The binder, a nanobody, covered a patch of the nucleotidyltransferase domain protein where a helix, a connecting loop and a strand present hydrophobic side chains among acidic ones.

Target sequence: MNNIDSIRNELDILTKIIAETIPVEQIYLFGSYAYGIPHKDSDLDLYIVLKDETPIREMEAIEAVGLAIYKKQNHAIDLLVHKKSKFLDRSTGITTIERIVSTKGIKIYG

Starting nanobody: DVQLVESGGGLVQPGGSLRLSCAASGRTSRSYLMGWFRQAPGKEREFVVAIPRGLIRNDAVSLEGRFTISRDNAKNTVYLQINSLRPEDTAVYYCASNGSTRLRIGPGTIEFAYWGQGTLVTVSS

Every structure and binding outcome here came from computation, not experiment. Residues are numbered sequentially along each chain, without an antibody numbering scheme.

Initially, the nanobody's third binding loop, CDR3, paired backbone to backbone with the target strand at Ile77, Leu79 and Val81. CDR1 and CDR2 met the target helix around Glu63 and Leu67. Each design was compared with its parent, the best design up to that point.

## Design 1: Ile105Phe

Ile105Phe in CDR3 sent computed binding sharply down. The isoleucine had nestled among target Gly66, Ile69, Tyr70 and Leu79, whereas the variant could not be placed reliably. An aromatic ring was probably too bulky for this space between helix and strand.

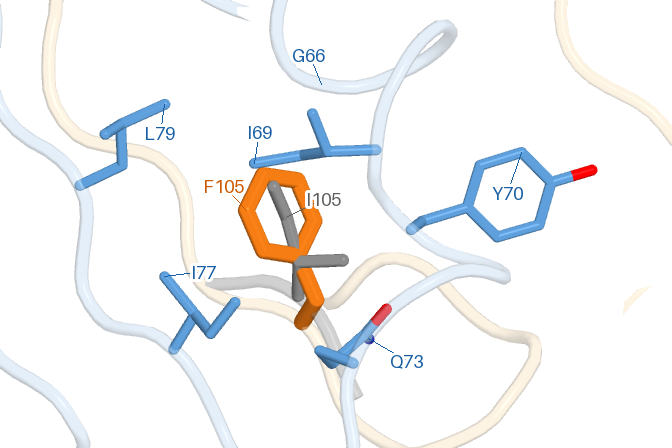
Ile105Phe is shown near target Gly66, Ile69, Tyr70 and Leu79, with the old side chain gray, the new orange and target residues blue. Only one of the repeated predictions is pictured each time, with dashes for its possible hydrogen bonds; only those that persist from model to model count as bonds in the text.

## Design 2: Ile110Thr

Ile110Thr, also in CDR3, scored far below the parent. Ile110 had rested against target Tyr70, and no dependable binding mode emerged with threonine. A smaller, polar side chain likely covered that ring poorly.

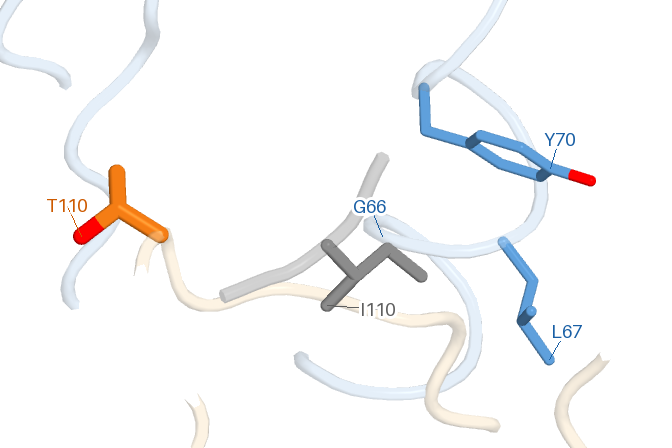
Ile110Thr is overlaid on the parent's pose beside target Gly66, Leu67 and Tyr70.

## Design 3: Tyr32Asn and Gly106Leu

With Tyr32Asn in CDR1 and Gly106Leu in CDR3, computed binding went up. Position 32 only grazed target Glu63 before and after. Leu106 kept the backbone hydrogen bond to target Gln73 and added contact with Ala76, while binder Ile110 reached target Gly66. Extra hydrophobic packing may have helped, though neither change was tested alone. Both were carried forward.

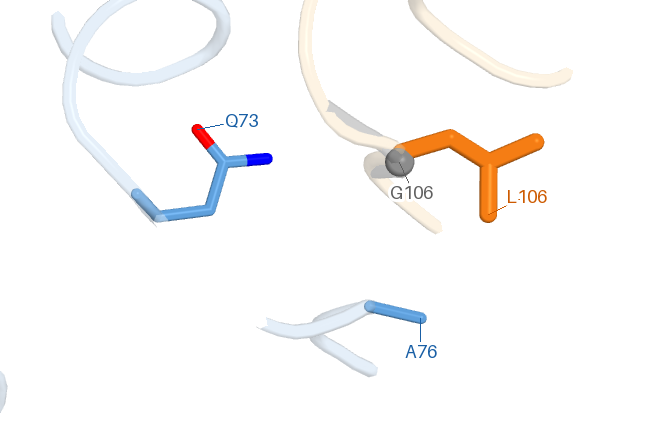
Gly106Leu is shown with target Gln73 and Ala76.

## Design 4: Ser31Lys and Gly108Pro

Pairing Ser31Lys in CDR1 with Gly108Pro in CDR3 drove computed binding far down. Ser31 had lacked a steady contact, but Gly108 had hydrogen-bonded to the backbone of target Tyr70. The variant's placement was uncertain, perhaps because proline restricted the loop, although the lysine could also have contributed.

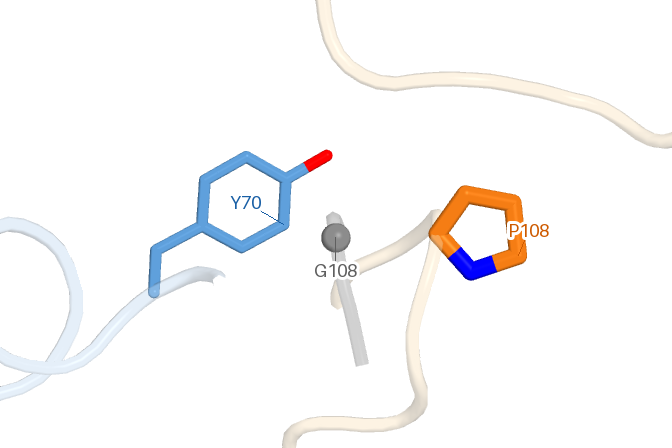
Gly108Pro appears beside target Tyr70.

## Design 5: Gly108Phe and Ile110Asn

Gly108Phe with Ile110Asn scored far below the parent. There, Gly108 had bonded to target Tyr70 and Ile110 had covered Gly66, Leu67 and Tyr70. No trustworthy complex remained, which could reflect lost glycine flexibility, a polar amide on a hydrophobic patch, or both.

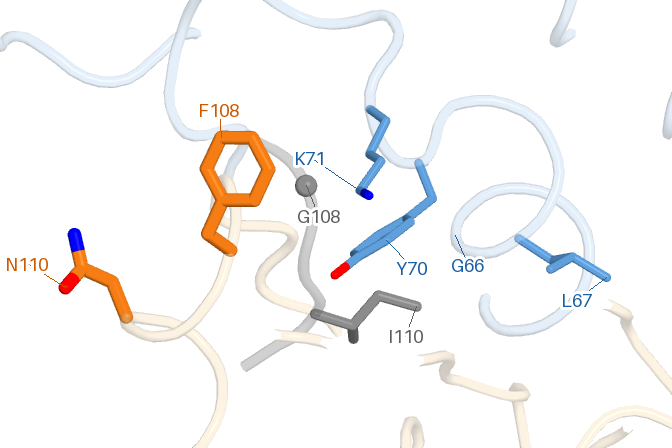
Gly108Phe and Ile110Asn are shown with target Gly66, Leu67, Tyr70 and Lys71.

## Design 6: Leu103Ile and Pro107Gly

The CDR3 changes Leu103Ile and Pro107Gly brought computed binding steeply down. Ile103 retained leucine's contacts and added packing against target Leu79, but binder Ile105 lost target Gly66 and Leu79, and binder Thr101 lost target His82. Gly107 gave up proline's contact with target His75. Altered branching or a looser backbone may have unsettled the whole loop.

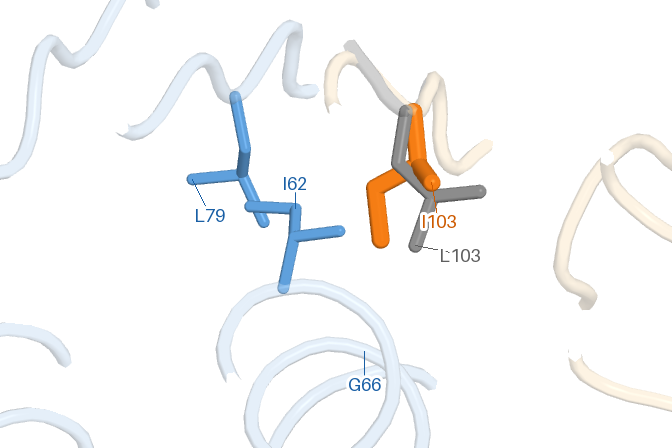
Leu103Ile is drawn with target Ile62, Gly66 and Leu79.

## Design 7: Leu33Arg and Thr109Tyr

A design carrying Leu33Arg in CDR1 and Thr109Tyr in CDR3 scored far below the parent. Leu33 had lain against target Glu63 and Leu67, while Thr109 only brushed target Tyr70. The variant had no convincing fit. Burying arginine's charge may have been costly, but the tyrosine's effect could not be separated.

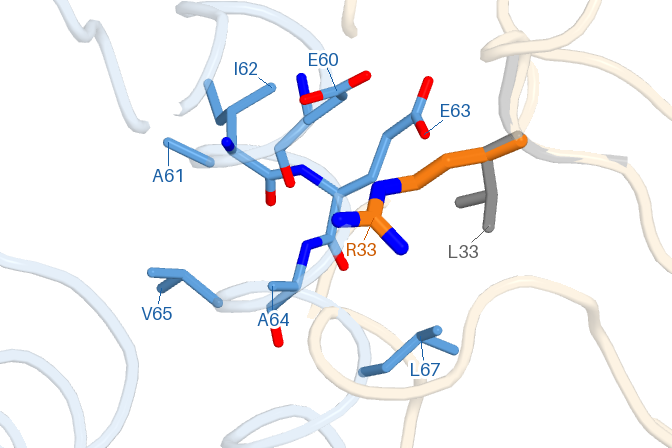
Leu33Arg is overlaid on the parent's pose near target Glu60, Glu63 and Leu67.

## Design 8: Ile110Leu

After Ile110Leu, computed binding went down. Leucine still touched target Gly66 and Tyr70 but missed Leu67, and a new backbone hydrogen bond between binder Asn32 and target Glu63 did not compensate. Because the two isomers are similarly hydrophobic, shape probably mattered.

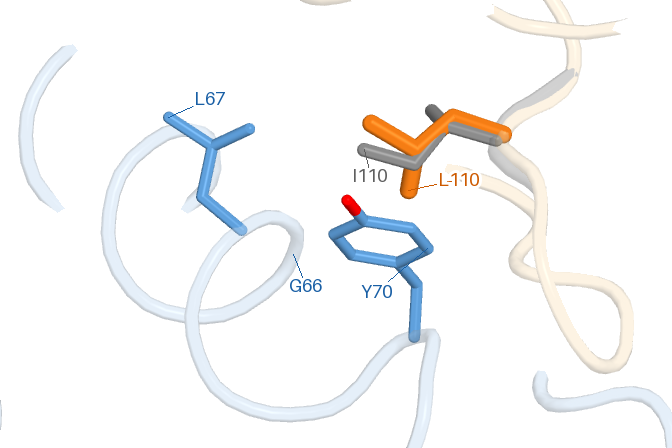
Ile110Leu appears with target Gly66, Leu67 and Tyr70.

## Design 9: Arg104Ile

Arg104Ile in CDR3 scored below the parent. Arginine's salt bridge to target Asp43 disappeared, and isoleucine merely skimmed Ile77 and Asp78. Binder Thr101 gained contact with target Met59, but this acidic neighborhood apparently favored a positive charge.

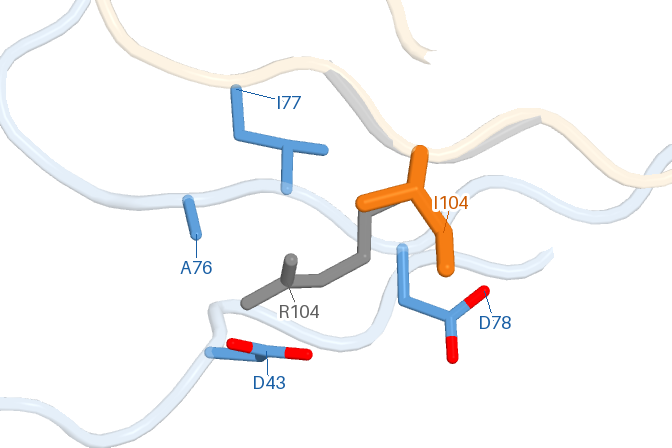
Arg104Ile is shown with target Asp43, Ala76, Ile77 and Asp78.

## Design 10: Gly108Ser

Gly108Ser took computed binding down. A hydrogen bond to target Tyr70 survived, though no longer between the two backbones. Binder Ile110 lost target Gly66 and Leu67, while binder Thr101 gained target Met59. Glycine may have allowed a turn that seated Ile110 on the helix.

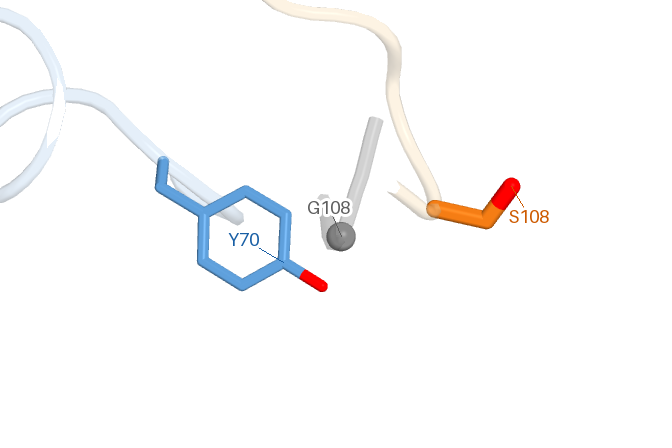
Gly108Ser is drawn beside target Tyr70.

## Design 11: Ile105Arg and Leu106Gly

Together, Ile105Arg and Leu106Gly scored far below the parent. Ile105 had filled the space between helix and strand, Leu106 had touched target Ala76, and without them the model found no reliable arrangement. Since the starting design had accommodated Gly106, a charge in the hydrophobic site was the likelier cause.

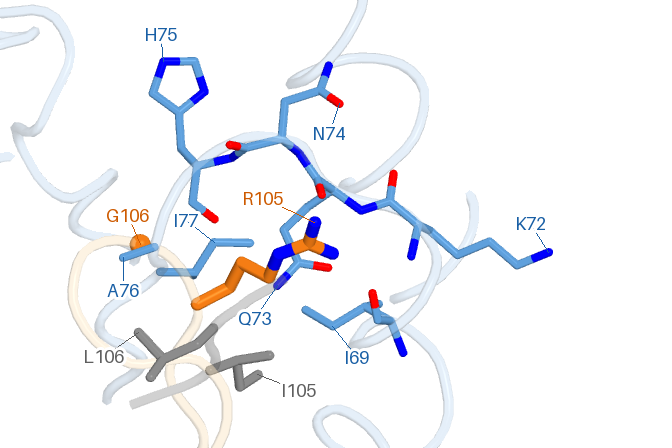
Ile105Arg and Leu106Gly are overlaid on the parent's pose near target Ile69, Gln73, Ala76 and Ile77.

## Design 12: Ser100Trp

With Ser100Trp in CDR3, computed binding dropped steeply. Serine had only lightly touched target Met59 and Ile62, yet tryptophan left the complex poorly defined. There may have been no room for so large a ring.

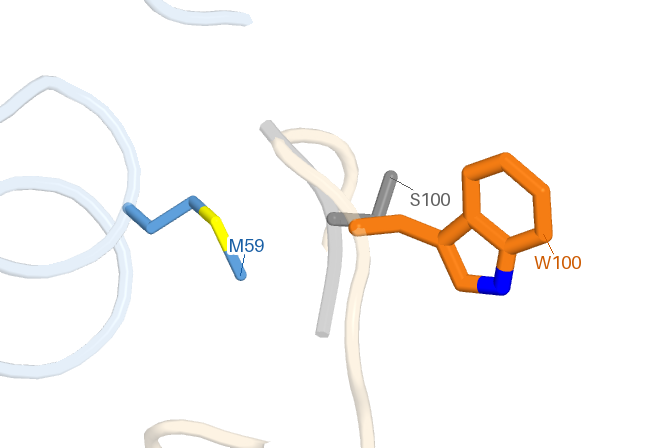
Ser100Trp is shown near target Met59.

## Design 13: Ser31Tyr

Ser31Tyr in CDR1 scored far above the parent and was carried forward. Neither residue contacted the target steadily, but neighboring Asn32 gained a hydrogen bond to target Glu63. Tyrosine may have helped position the loop, although the contacts did not fully explain so large a gain.

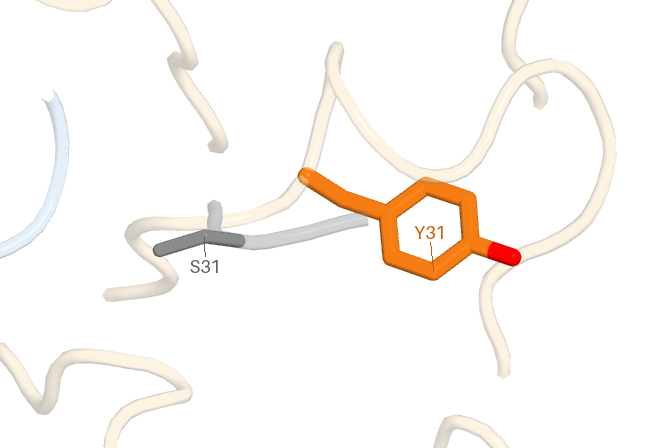
Ser31Tyr is shown with the old binder overlaid on the new pose and no target residue close enough to draw.

## Design 14: Leu103Phe and Ile105Tyr

Combining Leu103Phe and Ile105Tyr pushed computed binding far down. Both original residues had bonded to the target strand's backbone while leaning on the helix, and the aromatic pair gave no credible placement. Crowding again seemed likely, as with Ile105Phe, though Phe103's share was unknown.

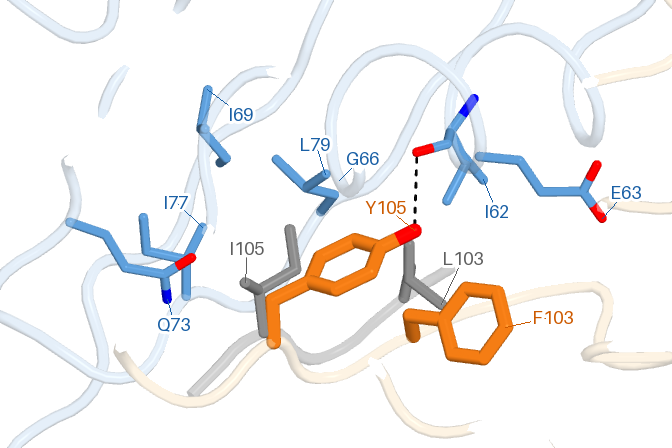
Leu103Phe and Ile105Tyr appear among target Ile62, Gly66, Ile69 and Leu79.

## Design 15: Pro52Lys and Thr109Tyr

Pro52Lys in CDR2, joined by Thr109Tyr, scored far below the parent. Lys52 kept proline's contact with target Leu67 but not Glu63, and position 109 still only grazed target Tyr70. Binder Leu33 gained target Leu67, but binder Asn32 lost its Met59 contact and Glu63 hydrogen bond, and binder Thr101 its packing against Val81. Either change might have displaced the neighboring loops.

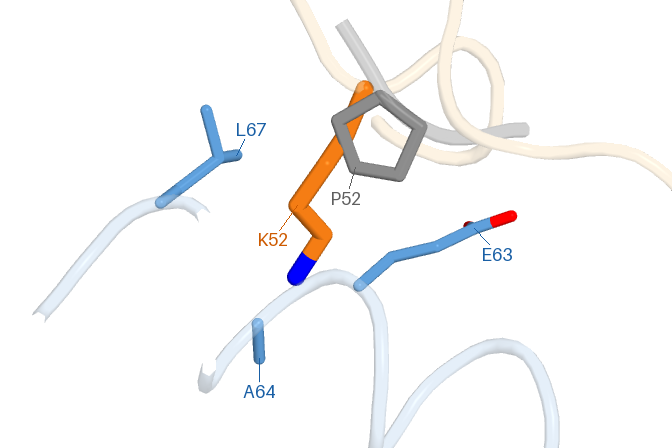
Pro52Lys is drawn with target Glu63, Ala64 and Leu67.

## Design 16: Asn32Ser and Thr109Gly

With Asn32Ser and Thr109Gly, computed binding went down. Ser32 still hydrogen-bonded to target Glu63 but lost asparagine's bond to Arg57 and its packing against Met59 and Glu63. Position 109 remained marginal, yet binder residues 106 to 108 lost packing against target Ala76 and His75 and the backbone bond to Tyr70. Shorter reach and a floppier CDR3 may both have contributed.

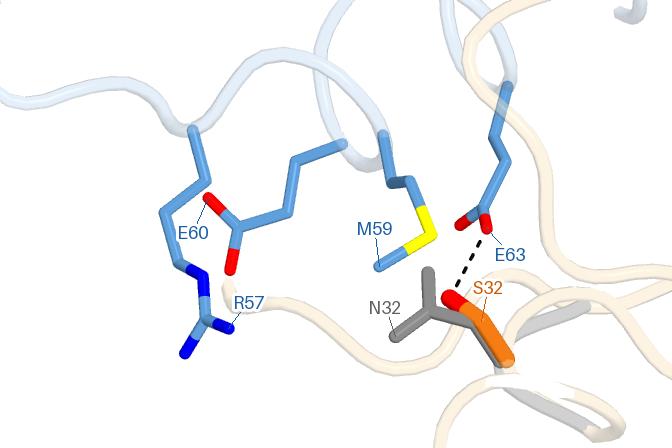
Asn32Ser is shown with target Arg57, Met59, Glu60 and Glu63.

## The final design and the target's preferences

Design 13, carrying Ser31Tyr, Tyr32Asn and Gly106Leu, was the best overall, with computed binding far above the start.

Final sequence: DVQLVESGGGLVQPGGSLRLSCAASGRTSRYNLMGWFRQAPGKEREFVVAIPRGLIRNDAVSLEGRFTISRDNAKNTVYLQINSLRPEDTAVYYCASNGSTRLRILPGTIEFAYWGQGTLVTVSS

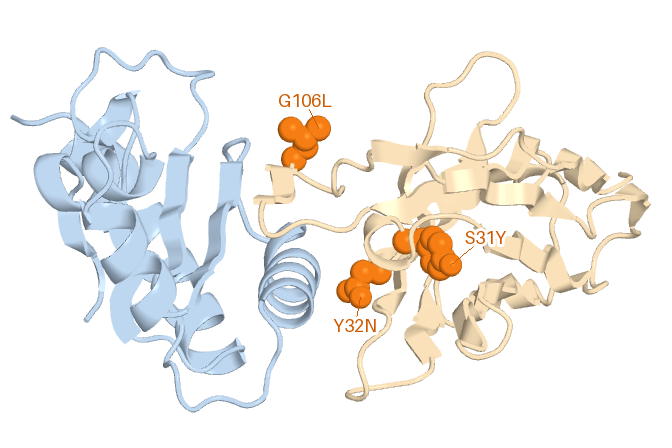
The whole final complex shows the target pale blue, the binder pale orange and side chains changed from the start as orange spheres.

The predictions favored a CDR3 paired with the target strand through Thr101, Leu103 and Ile105, with aliphatic side chains facing the helix: leucine at 103 and isoleucine at 105 and 110. Binder Arg102 and Arg104 supplied positive charges for target Asp78 and Asp43, and glycine suited position 108. In CDR1, Tyr31 appeared to help indirectly, beside a polar Asn32 that bonded to target Arg57 and Glu63. Asn32 and hydrophobic Leu106 were favored as a pair, while binder Leu33, Phe47 and Pro52 added nonpolar cover along the helix.

The predictions disfavored aromatic bulk at 100 or 105, a polar or differently branched residue at 110, a side chain at 108 and loss of the charge at 104. Positive charges at 33, 52 or 105 and tyrosine at 109 also fared poorly, though each was seen only alongside another change.